An arginine on a helix of the target, alkylmercury lyase, meets all three CDR loops of the starting nanobody. The site runs along this helix, through a short loop and onto a strand. All structures and binding outcomes here are computed predictions, and none comes from an assay.

Target: MRITVLTVPDCPNAAVARDRVRAALAGRTAEVETVEVRDAAEAARWGMTGSPTVLLDGTDPFTRAGAEPSVSCRIYRHADGSADGAPSTDELRRVLGTG

Starting nanobody: QVQLVESGGGLVQAGGSLRLSCAASGRTLSNLYFGWYRQAPGKQRELVAAIYVAGSTAYGDFVKGRFTISRGNAKNTVYLQMNSLSVEDTAVYYCAAGDDRKLKFTVNGEKAYDYWGQGTQVTVSS

The two are predicted to dock like this:
């Protein structure tokens, strides 16, 4: 399984996304690649629909209908009603486990 | 370029508590994430706890809420508070650190960490 974390340069949520990916995978073997996406053309090429975007084998498991490539900040809404700028550790564990 | 020194290990009775410390020295400590690993005789080294750059934490399944990892205000010391210890917790405990700026990284125990301490022995007696 290949995990790709797409962010714009200086994304304030990039470290949060990396943190949660590491936490979701602690004790498991996985390779993770971080890619900086600098403009809309790169966002379209990589499939970034807002920063950060997490890809599992090239596919965004958190995609939303109608989402467009974007270099803007992305908001993730969680099952407990909270929201912030990255998928939750629990959401990441769920998609990595169902894979 | 980063050095890690563990302290706080020793002999403790079952049910007791210990607090391990890891002092980090060197350059660029703010970009480091930290882990505590342990290895008992005849067993593989296993994750006990990790604390990442933005504050997320992870724990090995065997911890079951008994241990807490934390990072000091100066960010150069990492602690492991261990409560409700049992004989199964007897092991050498290692502090480890990795650099969060790598573009490609492995999320696999030992390979995820570039720097390791020498270890501190924890022995839990019945």
């Amino acid at each position: 399984m290949r995990i790709t974390v797409l962010t714009v340069p200086d994304c304030p949520n990039a470290a949060v996304a990396r943190d949660r990916v590491r936490a979701a995978l602690a004790g498991r073997t996985a390779e993770v690649e971080t890619v900086e996406v600098r403009d809309a053309a790169e966002a379209a090429r990589w499939g970034m629909t807002g920063s950060p975007t997490v890809l599992l084998d090239g596919t965004d498991p958190f995609t939303r209908a109608g989402a467009e490539p974007s270099v803007s900040c992305r908001i993730y809404r969680h099952a407990d009603g909270s929201a912030d700028g990255a998928p939750s550790t629990d959401e990441l564990r769920r998609v990595l486990g169902t894979g | 370029q980063v050095q890690l020194v563990e302290s706080g290990g020793g002999l403790v009775q079952a049910g007791g508590s210990l607090r391990l410390s890891c002092a980090a020295s060197g350059r660029t400590l703010s970009n480091l994430y930290f882990g505590w690993y342990r290895q008992a005789p005849g067993k593989q080294r296993e994750l006990v706890a990790a604390i990442y750059v933005a504050g997320s934490t992870a724990y090995g399944d065997f911890v079951k809420g008994r241990f807490t990892i934390s990072r000091g205000n100066a960010k150069n010391t990492v602690y492991l508070q261990m409560n409700s210890l049992s004989v199964e917790d007897t092991a050498v405990y290692y502090c480890a650190a990795g650099d969060d700026r790598k573009l490609k990284f492995t999320v696999n125990g030992e390979k995820a960490y570039d720097y390791w301490g020498q270890g501190t022995q924890v022995t839990v007696s019945s």

Numbering is sequential along each chain and follows no antibody scheme. The arginine is target R22. CDR2 gathers around nearby target D19, while CDR3 pairs its backbone with target A30, V32 and T34. Each design is compared with its parent, the best design so far.

## Design 1: F105Y

Binder F105, in CDR3, rests against target R22 and V32 and shares a backbone hydrogen bond with V32. With F105Y, predicted binding is essentially unchanged, and the parent stays. Tyrosine makes the same contacts, so its hydroxyl appears to add little.

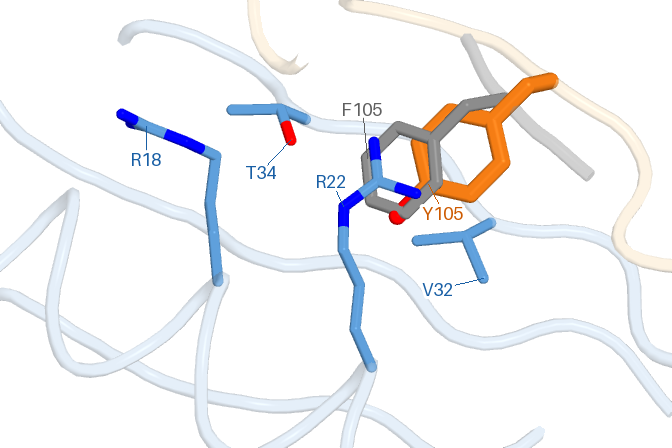
F105Y near target R18, R22, V32 and T34, with the old side chain gray, the new one orange and the target blue. Dashes in these pictures mark polar contacts in a single prediction; the text goes by what most predictions agree on, which may be fewer bonds.

## Design 2: V53T+S56R

Binder V53 and S56, in CDR2, both hydrogen-bond to target D19 through their backbones, and S56 also lies against it. The double mutant is predicted to bind far more weakly. It has no reliable modelled pose. Arginine may crowd this turn, but the two effects cannot be separated here.

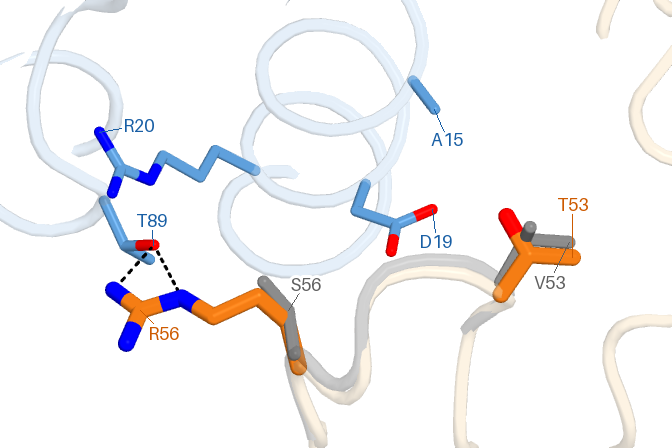
V53T+S56R near target A15, D19 and R20.

## Design 3: L103Q+N108D

In CDR3, binder L103 pairs its backbone with target T34, while binder N108 touches and hydrogen-bonds to target T29. The combination is computed to be favorable and becomes the parent. Q103 keeps the pairing and adds a backbone hydrogen bond to T34; D108 still bonds to T29 but loses the packing. Firmer strand pairing could explain the gain, though neither mutation is tested alone.

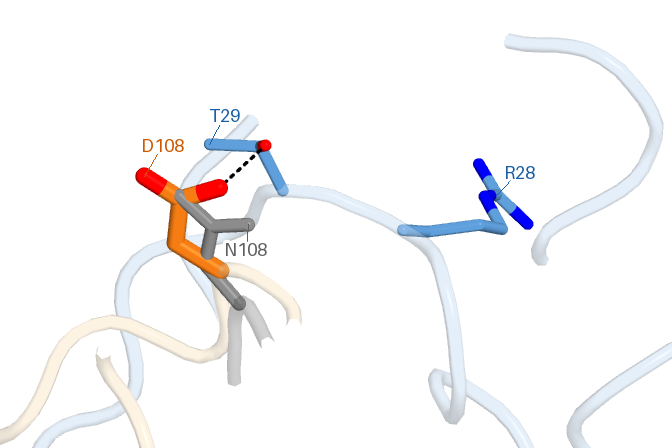
N108D beside target R28 and T29.

## Design 4: Y52M

Binder Y52, in CDR2, lies across target D19, R22 and A23. Y52M is far inferior by the score. The complex cannot be placed with confidence, which suggests that a flexible chain is a poor substitute for a flat ring on this helix.

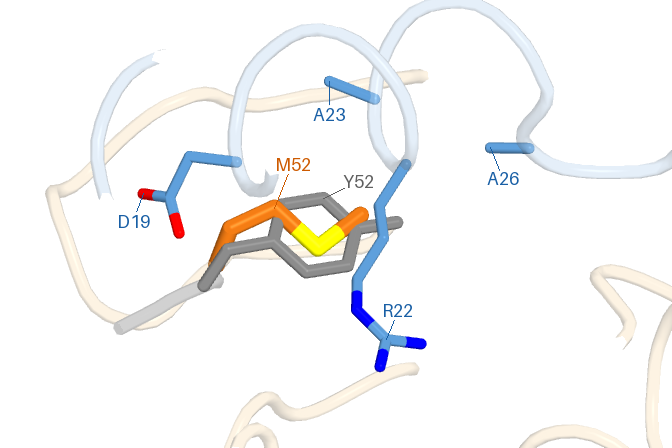
Y52M near target D19, R22 and A23.

## Design 5: D99P

Binder D99, in CDR3, only grazes target R22. The proline variant is predicted to bind more weakly. P99 is just as peripheral, but binder Q103 loses its added bond to target T34. Binder K102 gains a bond to T34 and moves against target R18, bringing positive charges together. Proline probably reshapes the loop at a net cost.

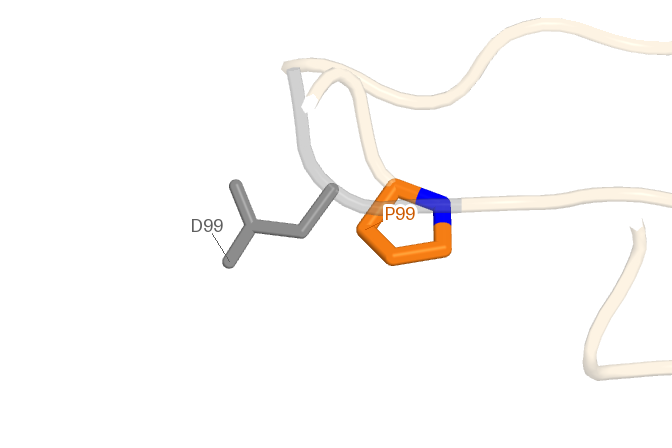
D99P, with no target residue close enough to be drawn.

## Design 6: G55R+F105I

The backbone of binder G55 bonds to target D19, and the ring of binder F105 covers target R22 and V32. Together the mutations are computed to be strongly unfavorable. Both positions keep their backbone bonds, but I105 loses the packing. Binder Q103 also loses its added bond, and binder K104 approaches the like charge of target R2. The missing ring is a plausible cause, although replacing glycine may also strain CDR2.

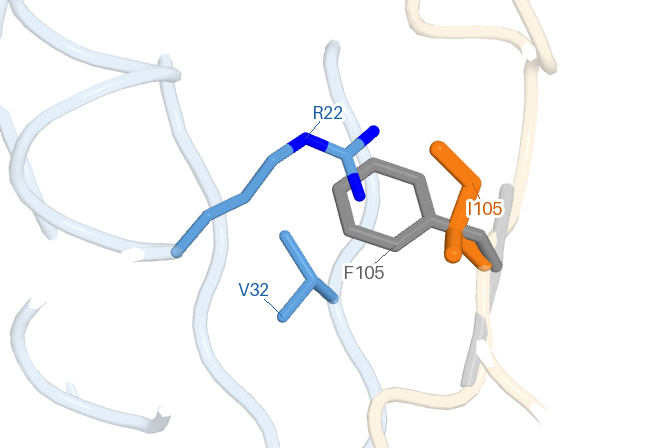
F105I beside target R22 and V32.

## Design 7: Y52F

Y52F removes only the hydroxyl from the binder ring that covers target D19, R22 and A23. The design is inferior by the score. Phenylalanine touches the same residues, so the contacts do not explain the loss. The penalty is smaller than with methionine, suggesting that both ring and hydroxyl contribute.

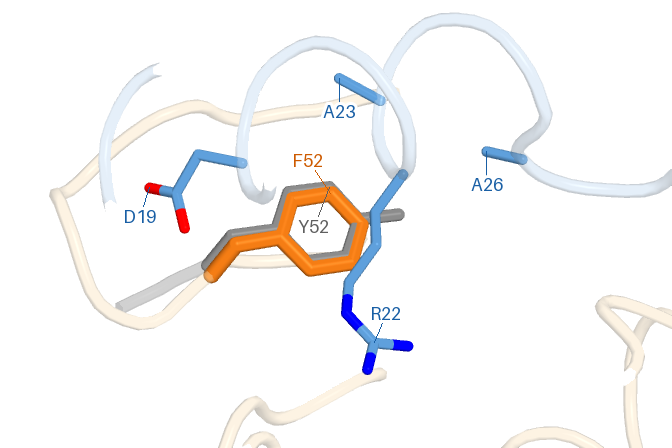
Y52F near target D19, R22 and A23.

## Design 8: S56T

S56T adds a methyl group where binder S56 touches target D19 and bonds to it through the backbone. The mutation is computed to be about neutral and is not kept. Threonine retains those contacts and adds a side-chain hydrogen bond to D19, which may merely replace one with water.

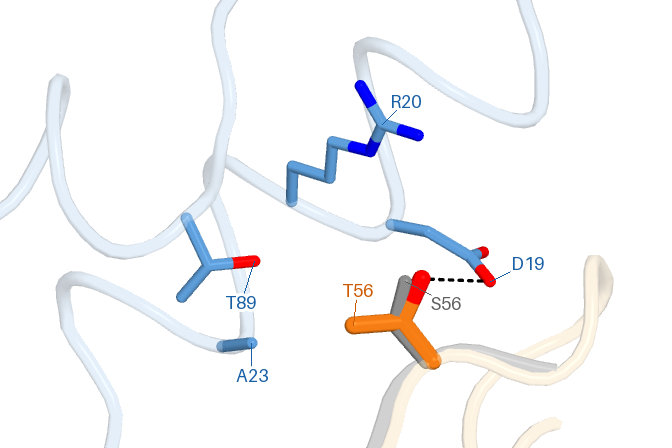
S56T near target D19, R20 and A23.

## Design 9: V107T

Binder V107, in CDR3, sits against target L25 and pairs its backbone with target A30. V107T is predicted to bind more tightly and is carried forward. Threonine preserves both contacts, and its hydroxyl bonds to the backbone of target R28 and A30. Neighboring binder T106 also gains a bond to A30. The likely advantage is a valine-like shape that also satisfies polar groups in the target loop.

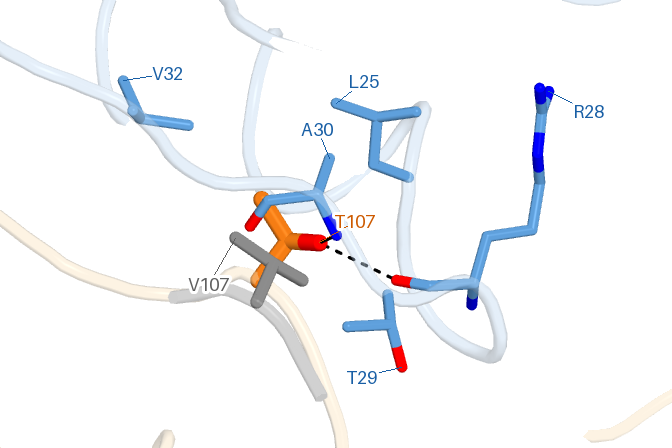
V107T among target L25, R28 and A30.

## Design 10: K104F+F105Q

Binder K104 lies along target E33, next to the F105 ring on target R22 and V32. By the score, this pair is far inferior to the parent. F104 contacts target R2 and E31 instead, while Q105 keeps the backbone pairing but trades its packing for a hydrogen bond to R22. Losing the ring at 105, the positive charge near E33, or both may be responsible.

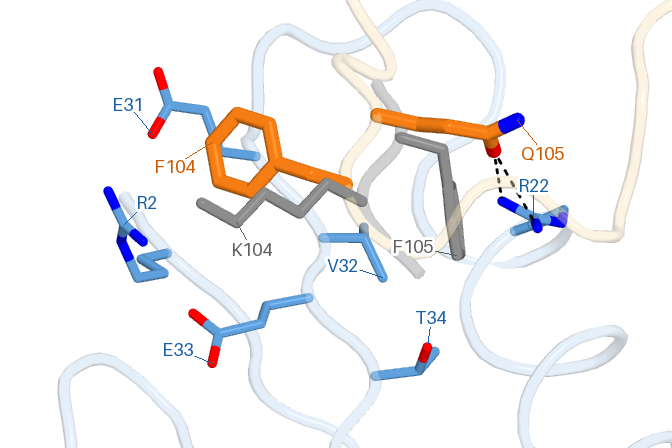
K104F+F105Q near target R2, R22, E31, V32 and E33.

## Design 11: F105Y

F105Y returns in a parent carrying Q103, T107 and D108, where binder F105 still contacts target R22 and V32. Predicted binding again hardly changes, and phenylalanine stays. The contacts are preserved, so either aromatic ring seems to serve.

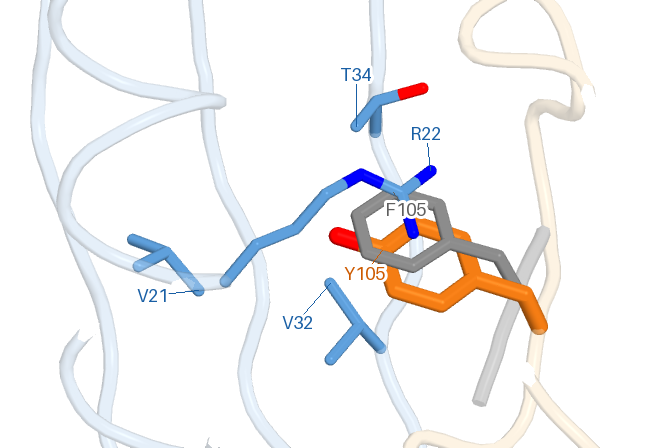
F105Y near target V21, R22 and V32.

## Design 12: Y52R

Y52R puts a positive charge in place of the binder ring spanning target D19, R22 and A23. The variant is predicted to bind much more weakly. No trustworthy pose emerges. Any attraction to D19 is probably outweighed by loss of the ring and repulsion from R22.

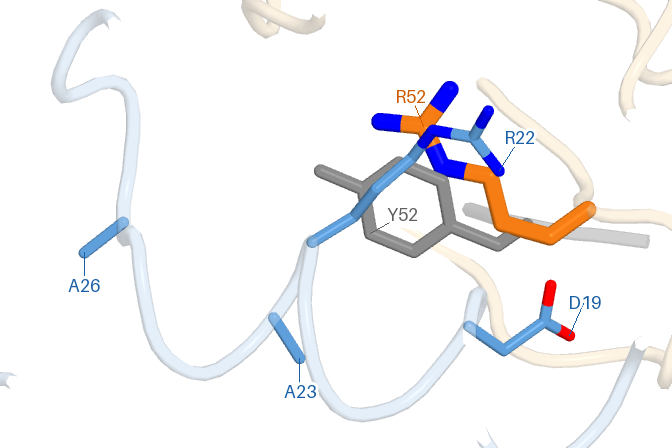
Y52R near target D19, R22 and A23.

## Design 13: S56R

Binder S56, tucked against target D19, now becomes arginine alone. This is computed to be highly unfavorable. The pose is uncertain, but bulk or repulsion from nearby target R20 could explain why arginine is penalized where threonine is tolerated. S56R may therefore be enough to account for design 2.

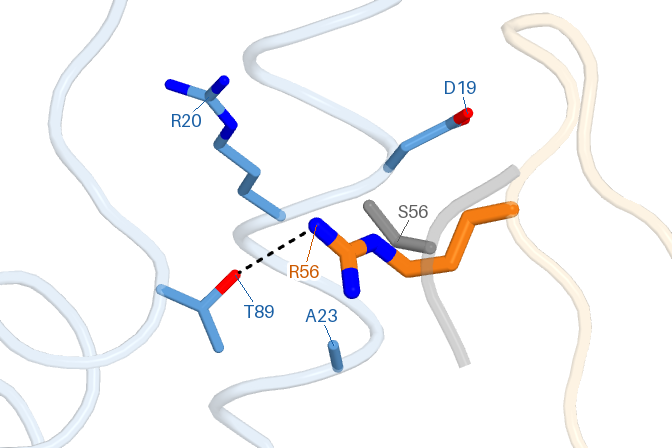
S56R near target D19, R20 and A23.

## Design 14: T107Y

Binder T107 touches target L25 and bonds to the backbone of target R28 and A30. With tyrosine there, the nanobody is predicted to bind far more weakly. The ring contacts L25 and A26 and the backbone pairing survives, but threonine's hydroxyl bonds vanish, as does the bond from binder T106 to A30. Extra surface apparently cannot replace a compact fit.

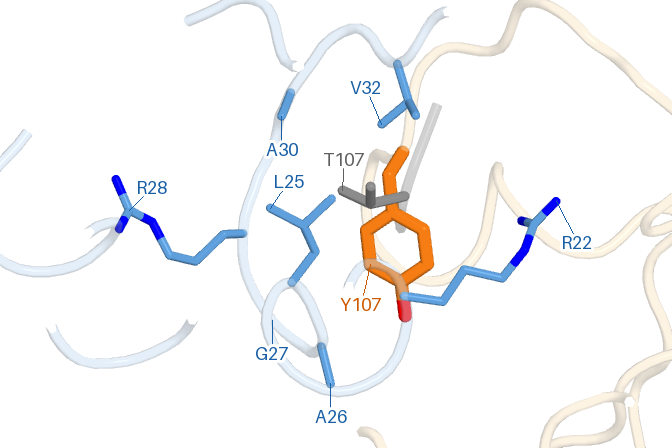
T107Y near target L25, A26, R28 and A30.

## Design 15: T107D

T107D puts a carboxylate where the binder's hydroxyl bonds to target R28 and A30. The result is markedly inferior by the score. Aspartate still touches target L25 and makes backbone bonds with T29 and A30, but the side-chain bonds from binder 106 and 107 are lost. A likely reason is that a carboxylate cannot donate to backbone carbonyls and is costly to shield from water beside leucine.

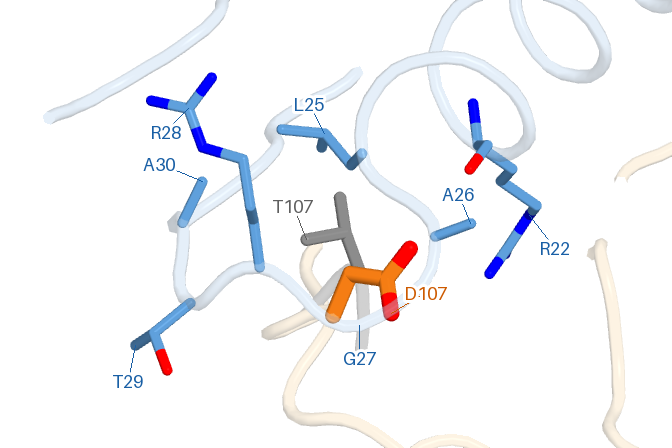
T107D near target L25, T29 and A30.

## Design 16: D100Y

Binder D100, in CDR3, forms salt bridges with target R18 and R22. D100Y is computed to be very unfavorable. Its contacts cannot be reliably modelled, but a bulky neutral ring would leave both arginines without this countercharge.

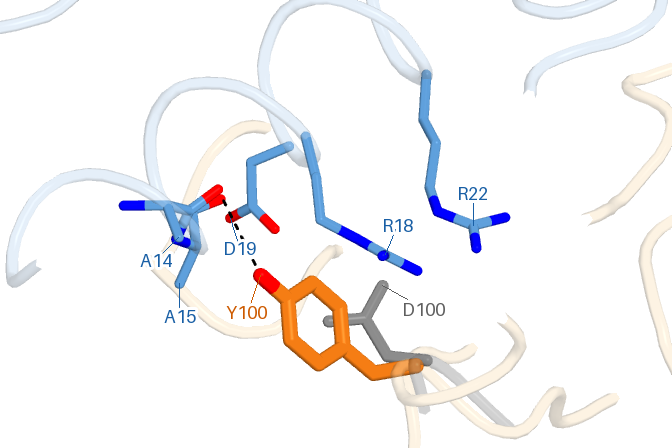
D100Y near target R18, D19 and R22.

## Design 17: Y33E+S56Q

Binder Y33, in CDR1, leans on target R22 and hydrogen-bonds to it, while binder S56 adjoins target D19. This design is predicted to bind much more weakly. It lacks a dependable pose. Removing the ring from R22 or lengthening the side chain beside D19 could each be at fault.

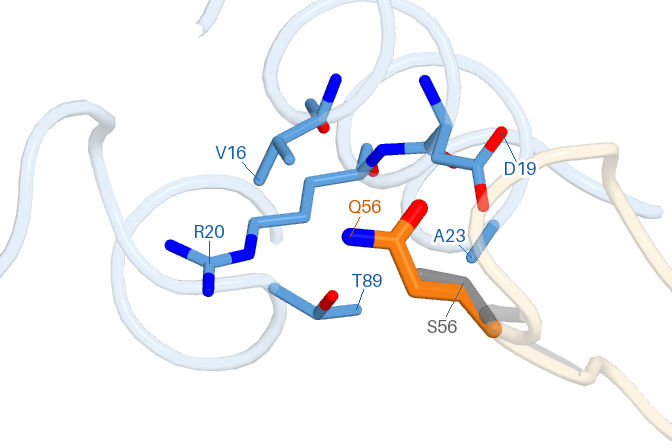
S56Q laid onto the parent's pose, near target D19, R20 and A23.

## Design 18: D108N

In the current parent, binder D108 only brushes target R28. D108N, which restores the starting residue, is superior by the score and is kept. Asparagine settles against target A26, G27 and R28 and bonds to the A26 backbone. Binder T107 gains a bond to the backbone of target L25 and packing against A30, while binder T106 switches its bond from A30 to target E31. The amide can donate hydrogen bonds, which probably suits this loop. This hints that L103Q drove the gain in design 3, although the background has since changed.

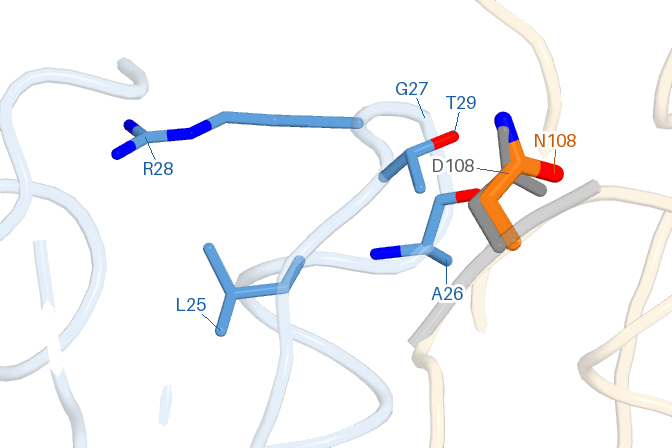
D108N near target L25, A26, G27, R28 and T29.

## The resulting nanobody

Design 18 is the best overall. It differs from the start by L103Q+V107T and is predicted to bind far more tightly, with a confidently modelled interface.

Final sequence: QVQLVESGGGLVQAGGSLRLSCAASGRTLSNLYFGWYRQAPGKQRELVAAIYVAGSTAYGDFVKGRFTISRGNAKNTVYLQMNSLSVEDTAVYYCAAGDDRKQKFTTNGEKAYDYWGQGTQVTVSS

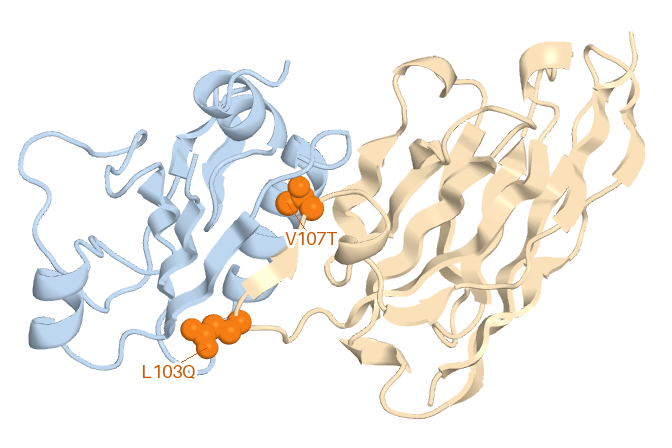
The final complex, with the target pale blue, the binder pale orange and the side chains changed by L103Q+V107T as orange spheres.

On the target helix, the predictions favor surrounding R22 with aromatic rings and a negative charge: tyrosine at binder 52, phenylalanine or tyrosine at 105, and aspartate at 100, which also bridges to target R18. Binder Y33 joins this group, though it is never changed alone. Target D19 is held by the CDR2 backbone, with a small serine or threonine preferred at binder 56.

Along the target loop and strand, the predictions favor intact CDR3 backbone pairing and neutral polar side chains: threonine at binder 107, asparagine at 108 and, less certainly, glutamine at 103. They disfavor nonaromatic residues at 52, arginine at 56, proline at 99, tyrosine at 100, and a large ring or negative charge at 107.